Student: The target is a peptidase S24/S26A/S26B/S26C domain-containing protein, and the site mixes charged side chains with small nonpolar ones. How does a nanobody cover such a surface without stranding charges away from water?

Target: MGWATGYITKLRAGQVVSFRPRGNSMSPRIESGQLCTVEPVDPRDIRPGDIVLCKVRGTEYLHFVKSVQDGRFQIGNNRGHINGWVGQNAIFGRLVRVEA

Starting nanobody: QVQLVESGGGSAQPGGSLRLSCAVSGSLSNILSVGWFRQAPGKQRELVARIFSRYGSTNYADSVKGRFTISRDNGWNTVYLQSNSLKPEDSAVYYCNVLLRGSVPGTFSPYWGQGTQVTVSS

Backbone model:
């Protein structure tokens, strides 16, 4: 249904994925059209400052983890907007590389 | 090389229980997770449950939360799925999965068993 559904399916099956997200919400960390590589991750390894492929209230994002508390993750963009808090089941992978 | 052998599948009545087992053997360095997926006819393979090796974190599909429990036997390389309160919609082939981190950073190797059929009567 969403833009990342196919990538999430692949990540759950253990595949590393790469894609070119659009938009400026993560600029300058990720500019629109840059190649982003995301890998499977144990959610307990995630720290504030990591960028994750996740789902917040049904919407798929590649955004920052702003805070981690009690096994939950606060998700937000690079423009000060907070998407919300999610649990471990809503984190599908961690960004490991951004390329032109 | 990793080998996975599932057992414990079979028929159950609604409300019944089955305990699935997966014997895991071979070269098991750098495990990220072990788990169970399932596939019903005409549907995509879906995650049922998994446990991450480092901290023991678990993921469950929403459809099985509170009914299924994944566990791992200490030192025996066995993964279990205790499947309680079974429903007809749980009928599927259940596959054991091991996900290893590869020797090259950023690579991952999934391994799958042959599957075991679970059939819950309507």
């Amino acid at each position: 249904m969403g833009w990342a559904t196919g990538y999430i399916t692949k990540l759950r099956a253990g595949q590393v994925v790469s894609f070119r997200p659009r938009g400026n919400s993560m600029s300058p960390r990720i500019e629109s059209g840059q190649l982003c590589t995301v890998e499977p991750v144990d959610p307990r390894d995630i720290r504030p400052g990591d960028i994750v492929l996740c789902k917040v209230r049904g919407t798929e994002y590649l955004h920052f983890v702003k805070s981690v508390q009690d096994g939950r993750f606060q998700i937000g963009n690079n423009r000060g907007h907070i998407n919300g808090w999610v649990g471990q089941n809503a984190i599908f992978g961690r960004l490991v590389r951004v390329e032109a | 090389q990793v080998q996975l052998v599932e057992s414990g599948g079979g028929s159950a009545q609604p409300g019944g229980s089955l305990r699935l087992s997966c014997a895991v053997s071979g070269s098991l360095s750098n495990i990220l997770s072990v788990g169970w997926f399932r596939q019903a006819p005409g549907k995509q393979r879906e995650l049922v449950a998994r446990i991450f090796s480092r901290y023991g974190s678990t993921n469950y599909a929403d459809s099985v939360k509170g009914r299924f429990t994944i566990s791992r036997d200490n030192g025996w390389n066995t993964v279990y799925l205790q499947s309680n309160s079974l429903k007809p919609e749980d009928s599927a082939v259940y596959y054991c999965n091991v996900l290893l981190r590869g020797s090259v950073p950023g690579t991952f190797s999934p391994y799958w068993g042959q599957g075991t059929q679970v059939t819950v009567s309507s």

Tutor: It has to balance nonpolar packing with polar partners. All structures and binding outcomes here are computed, not measured. Numbering runs sequentially along each chain, not by an antibody scheme. Each trial makes swaps in the parent sequence, meaning the best binder so far.

Student: What happens with F52->D/R54->Y, in CDR2?

Tutor: The variant is predicted to bind far more weakly. Binder F52 rests against target D42 and P43, and binder R54 forms a salt bridge with target D45. After the swaps, no reliable pose emerges. Adding an acid and removing a base beside two aspartates plausibly causes repulsion, but neither swap is tested alone.

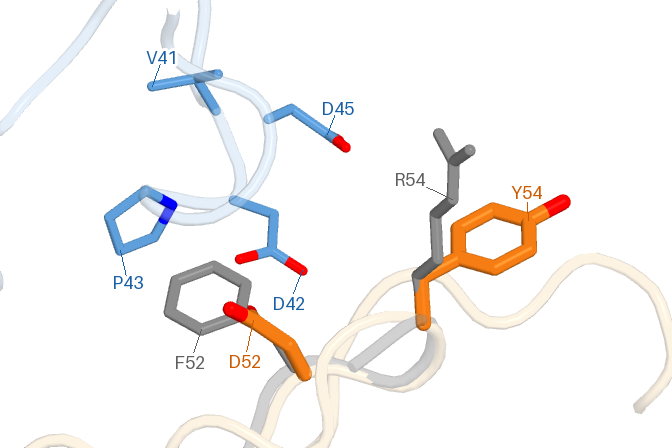
F52->D/R54->Y laid onto the parent's pose near target V41, D42, P43 and D45, with old side chains gray, new ones orange and target residues blue. These views use one predicted model apiece and draw its polar contacts as dashes; the discussion ignores those that don't recur across predictions.

Student: And S33->A, in CDR1?

Tutor: It is predicted to bind more weakly. Binder S33 has no consistent target contact, yet with alanine the pose becomes uncertain. The hydroxyl may support the loop, but the contacts offer no explanation.

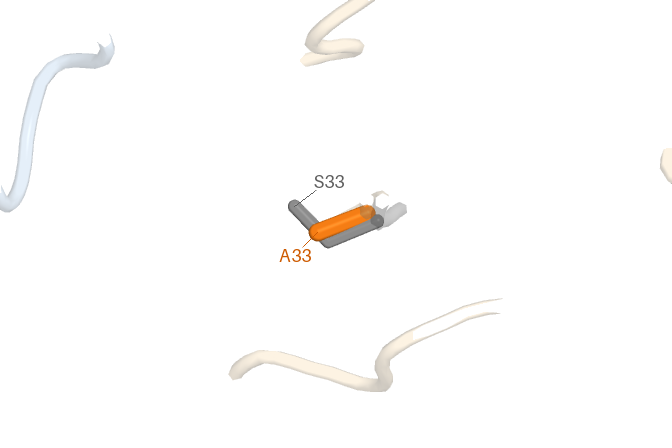
S33->A, with no target residue close enough to draw.

Student: What about N30->G in the same loop?

Tutor: This variant is expected to bind more weakly. Binder N30 has no lasting partner on the target, and the glycine version cannot be placed confidently. The contacts leave the cause open.

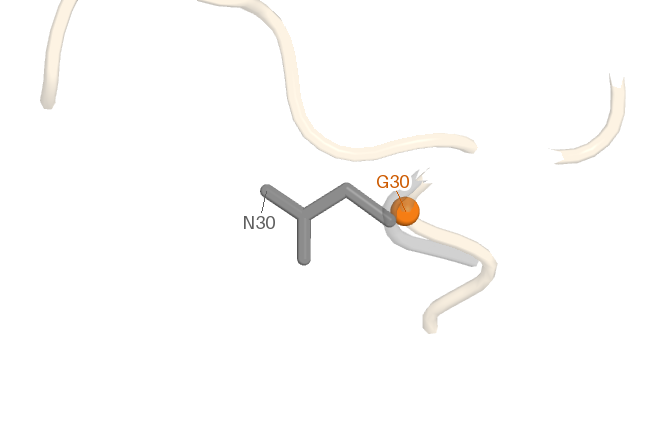
N30->G, with no target residue in drawing range.

Student: How does S109->T, in CDR3, fare?

Tutor: Predicted binding is about the same. Neither side chain steadily engages the target, so the extra methyl seems to have little to do. Serine stays.

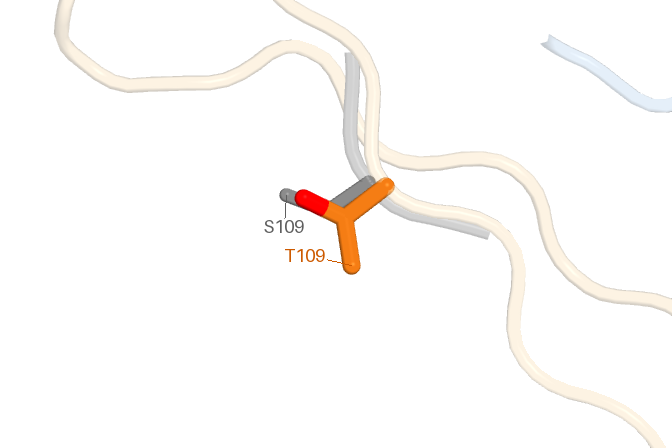
S109->T, with no target residue near enough to show.

Student: And L99->Q, also in CDR3?

Tutor: The nanobody is predicted to bind much more weakly. Its L99 lies against target G14, whereas glutamine gives no dependable pose. Glycine has no side chain, so an amide pressed against it may lose water without finding replacement hydrogen bonds.

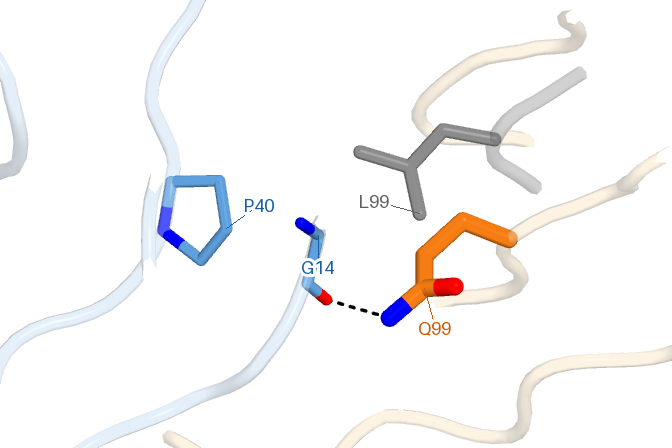
L99->Q beside target G14 and P40.

Student: What does F52->R/G106->N do?

Tutor: That pair is predicted to bind far more weakly. In the parent, F52 covers target D42 and P43, while G106 in CDR3 grazes target V16 and E39. The variant has no trustworthy pose. Nearby acids apparently do not guarantee that arginine can replace a ring, although the asparagine could also be responsible.

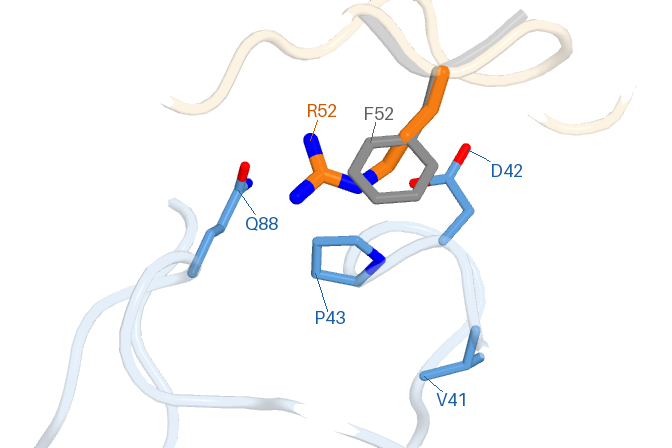
F52->R laid onto the parent's pose near target V41, D42, P43 and Q88.

Student: What about R50->Q, in CDR2?

Tutor: With glutamine, the design is expected to bind more weakly. Binder R50 hydrogen-bonds to the backbone of target R12, and the swap leaves the pose uncertain. Glutamine can donate hydrogen bonds too, but may be too short here.

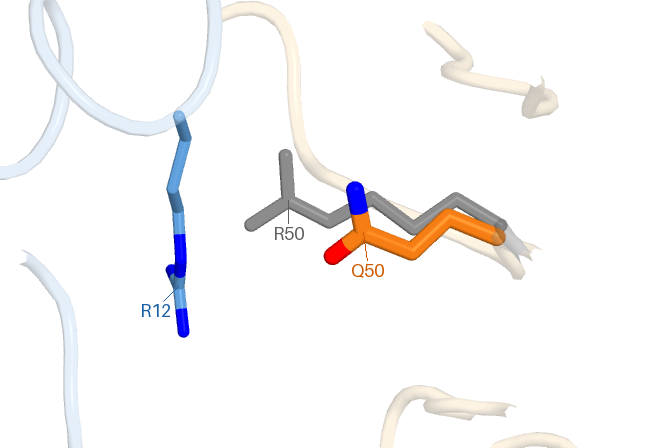
R50->Q beside target R12.

Student: And R54->E/G106->K?

Tutor: This combination is predicted to bind far more weakly. It replaces the salt-bridge partner of target D45 with a like charge, and puts a long side chain where glycine skims target V16 and E39. No reliable pose results. Repulsion and crowding are both plausible, and the trial cannot separate them.

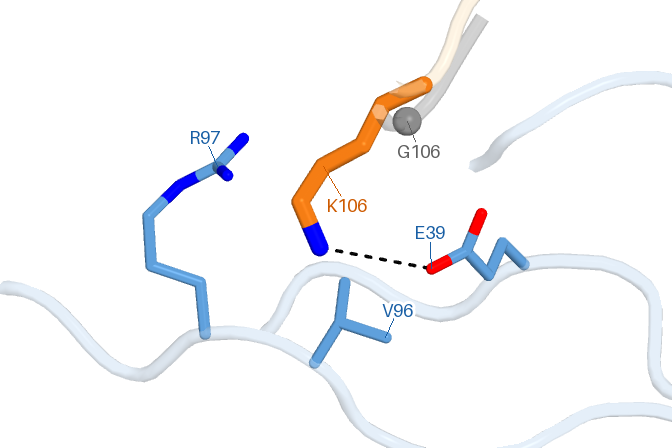
G106->K near target E39, V96 and R97.

Student: What comes of L99->V?

Tutor: The variant is predicted to bind far more tightly, and becomes the parent sequence. Valine keeps leucine's contact with target G14, and binder framework residue W112 now meets target A13. A shorter nonpolar side chain may let the surfaces settle closer, without the cost of burying glutamine's amide.

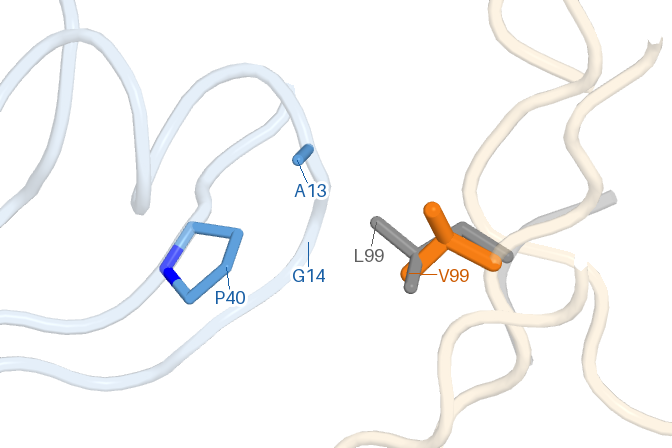
L99->V near target A13, G14 and P40.

Student: How about Y55->R, in CDR2?

Tutor: It is predicted to bind more weakly. Tyrosine lies against target R44. Arginine keeps that contact, adding a backbone hydrogen bond to R44 and a salt bridge with target D45. Binder F52 also reaches target V41, and binder S57 engages target D42 and R44. These gains do not explain the outcome, though placing two arginines together may carry a cost.

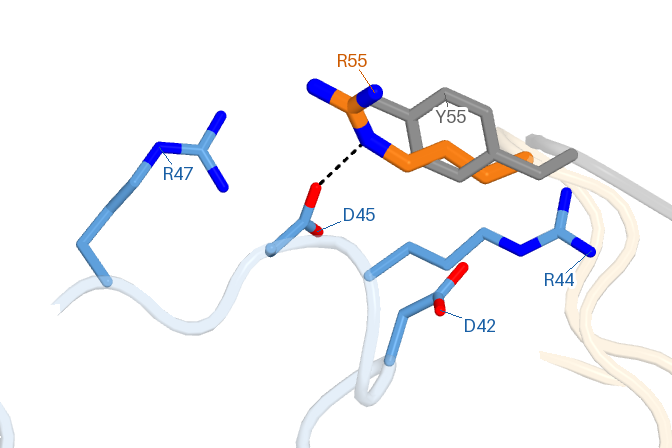
Y55->R among target D42, R44, D45 and R47.

Student: And S57->M/V99->I, in CDR2 and CDR3?

Tutor: Together they give a design expected to bind much more weakly. Binder S57 only brushes target D42, R44 and Q88, while methionine leans on P43 and Q88. Isoleucine, like valine, touches target G14. Extra bulk at either position could disturb the fit, but the contacts show no clear cause.

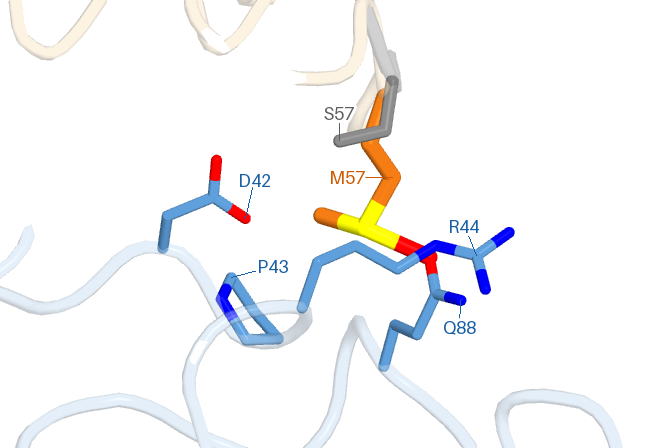
S57->M near target D42, P43, R44 and Q88.

Student: What about S57->T?

Tutor: This one is predicted to bind more tightly, so T57 joins V99 in the parent sequence. Serine's glancing contacts become a hydrogen bond to target D42 and packing against target R44, and binder F52 gains target V41. Threonine's methyl probably adds surface while helping to orient the hydroxyl.

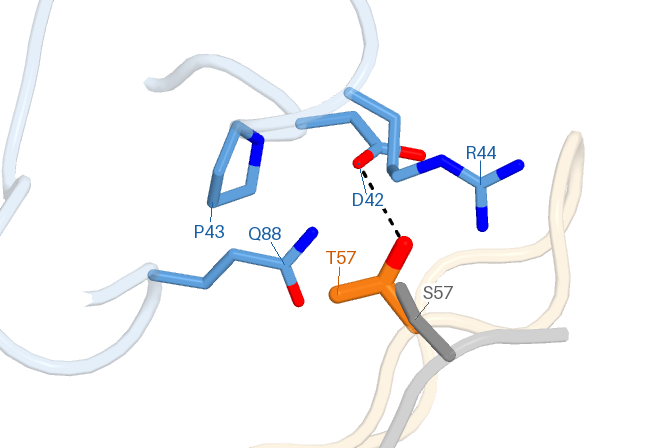
S57->T near target D42, P43, R44 and Q88.

Student: What happens with L32->F/T107->N, in CDR1 and CDR3?

Tutor: The pair is predicted to bind more tightly, and both swaps carry forward. In the parent, L32 only skims target P40 and D42, whereas the broader phenylalanine rests on nonpolar P40 and V41. Binder N107 grazes target V16, where threonine has no steady contact.

Elsewhere, binder T58 and G106 gain backbone hydrogen bonds to target Q88 and E39 respectively, and binder P105 meets target V96. Binder L47, F52 and N59 lose packing against target R12, V41 and N89 respectively. The interface seems to shift, and neither swap can take sole credit.

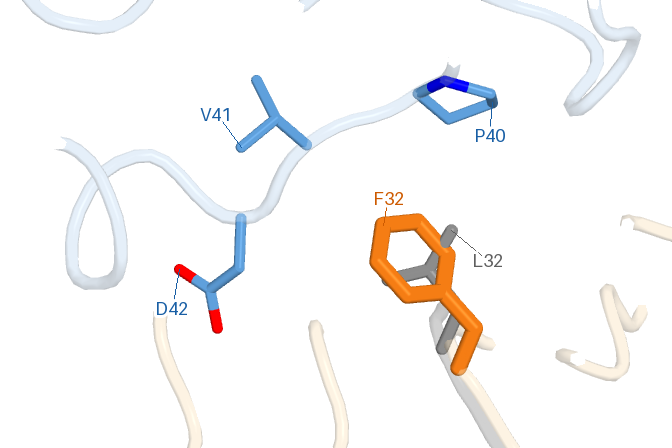
L32->F beside target P40, V41 and D42.

Student: What does S109->T do in this parent sequence?

Tutor: Predicted binding is essentially unchanged, so serine remains. Unlike serine, threonine lightly touches target G14, while binder T58 loses its backbone hydrogen bond to target Q88.

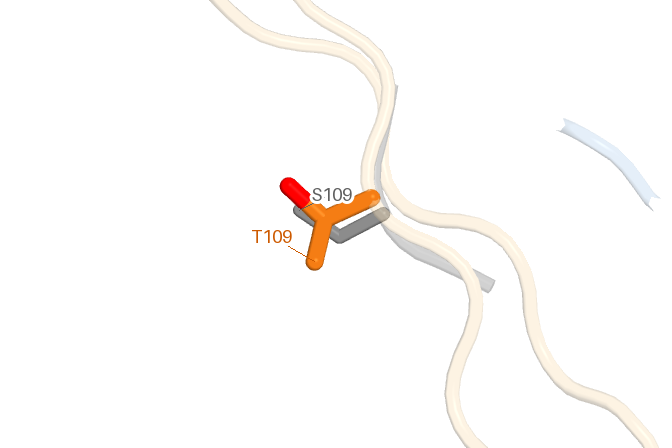
S109->T, with no target residue close enough to draw.

Student: And I31->L/V99->I?

Tutor: That variant is predicted to bind more weakly. Binder position 31, in CDR1, has no steady target contact either way, and I99 still meets target G14. However, binder T58 and N59 lose hydrogen bonds to target Q88 and N89, and binder P105 leaves target V96. Both trials containing I99 fare worse, which suggests limited room there, but neither isolates it.

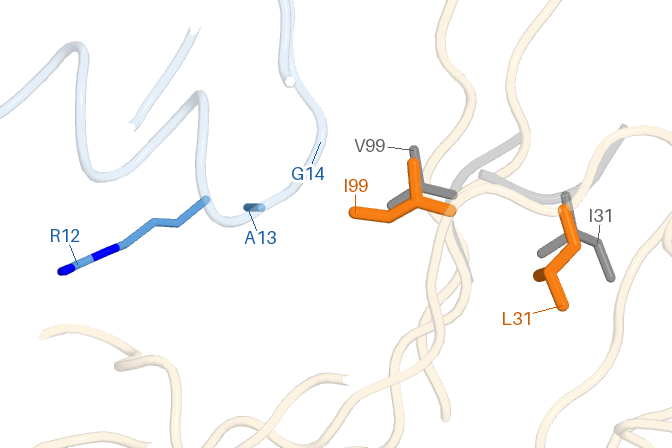
I31->L/V99->I, shown with target R12, A13 and G14.

Student: How does N30->G fare in this background?

Tutor: Modelled binding stays about level, and the swap is not kept. Neither residue holds a target contact, though binder Y55 gains a backbone hydrogen bond to target R44. The same swap is unfavorable in the starting design, so its effect appears to depend on the surrounding sequence.

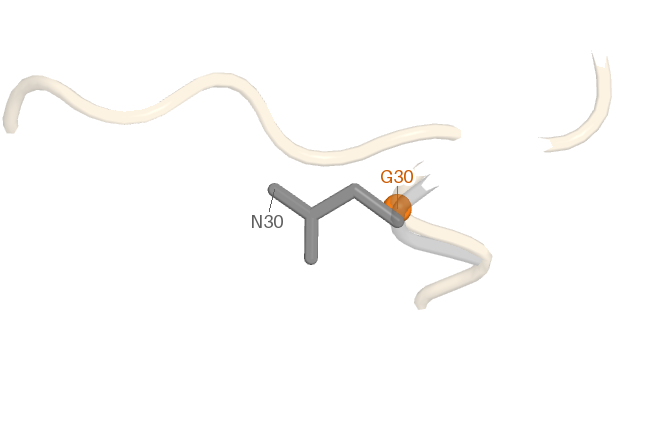
N30->G, with no target residue near enough to show.

Student: Which design comes out best overall?

Tutor: The one carrying L32->F/S57->T/V99->I's alternative at 99, namely L99->V, together with T107->N: its new residues are F32, T57, V99 and N107. It is predicted to bind far more tightly than the start, with a confidently modelled interface.

Final nanobody: QVQLVESGGGSAQPGGSLRLSCAVSGSLSNIFSVGWFRQAPGKQRELVARIFSRYGTTNYADSVKGRFTISRDNGWNTVYLQSNSLKPEDSAVYYCNVVLRGSVPGNFSPYWGQGTQVTVSS

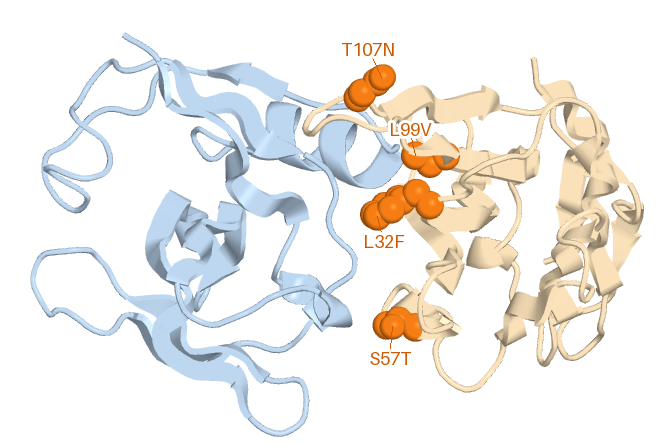
The final complex, with the target pale blue, the binder pale orange and side chains that differ from the start as orange spheres.

Student: So what does this target want from a binder?

Tutor: The predictions favor nonpolar groups sized to the surface. Compact valine at binder position 99 suits target G14, with framework F37 and W112 against target A13. Binder rings F32, F52 and F108 cover the stretch around target P40 and P43, although no trial isolates their contributions.

Among polar contacts, they favor a long donor at binder R50 for the target R12 backbone, threonine at 57 for target D42, and retaining binder R54 and Y55 beside target D45. Binder residues 58 to 60 add hydrogen bonds to target Q88 and N89.

They disfavor glutamine, and probably extra bulk, at binder position 99, along with arginine at 55 and alanine at 33. Charge at 52, an acid at 54, methionine at 57 and larger residues at 106 also look risky, though that evidence comes only from paired swaps.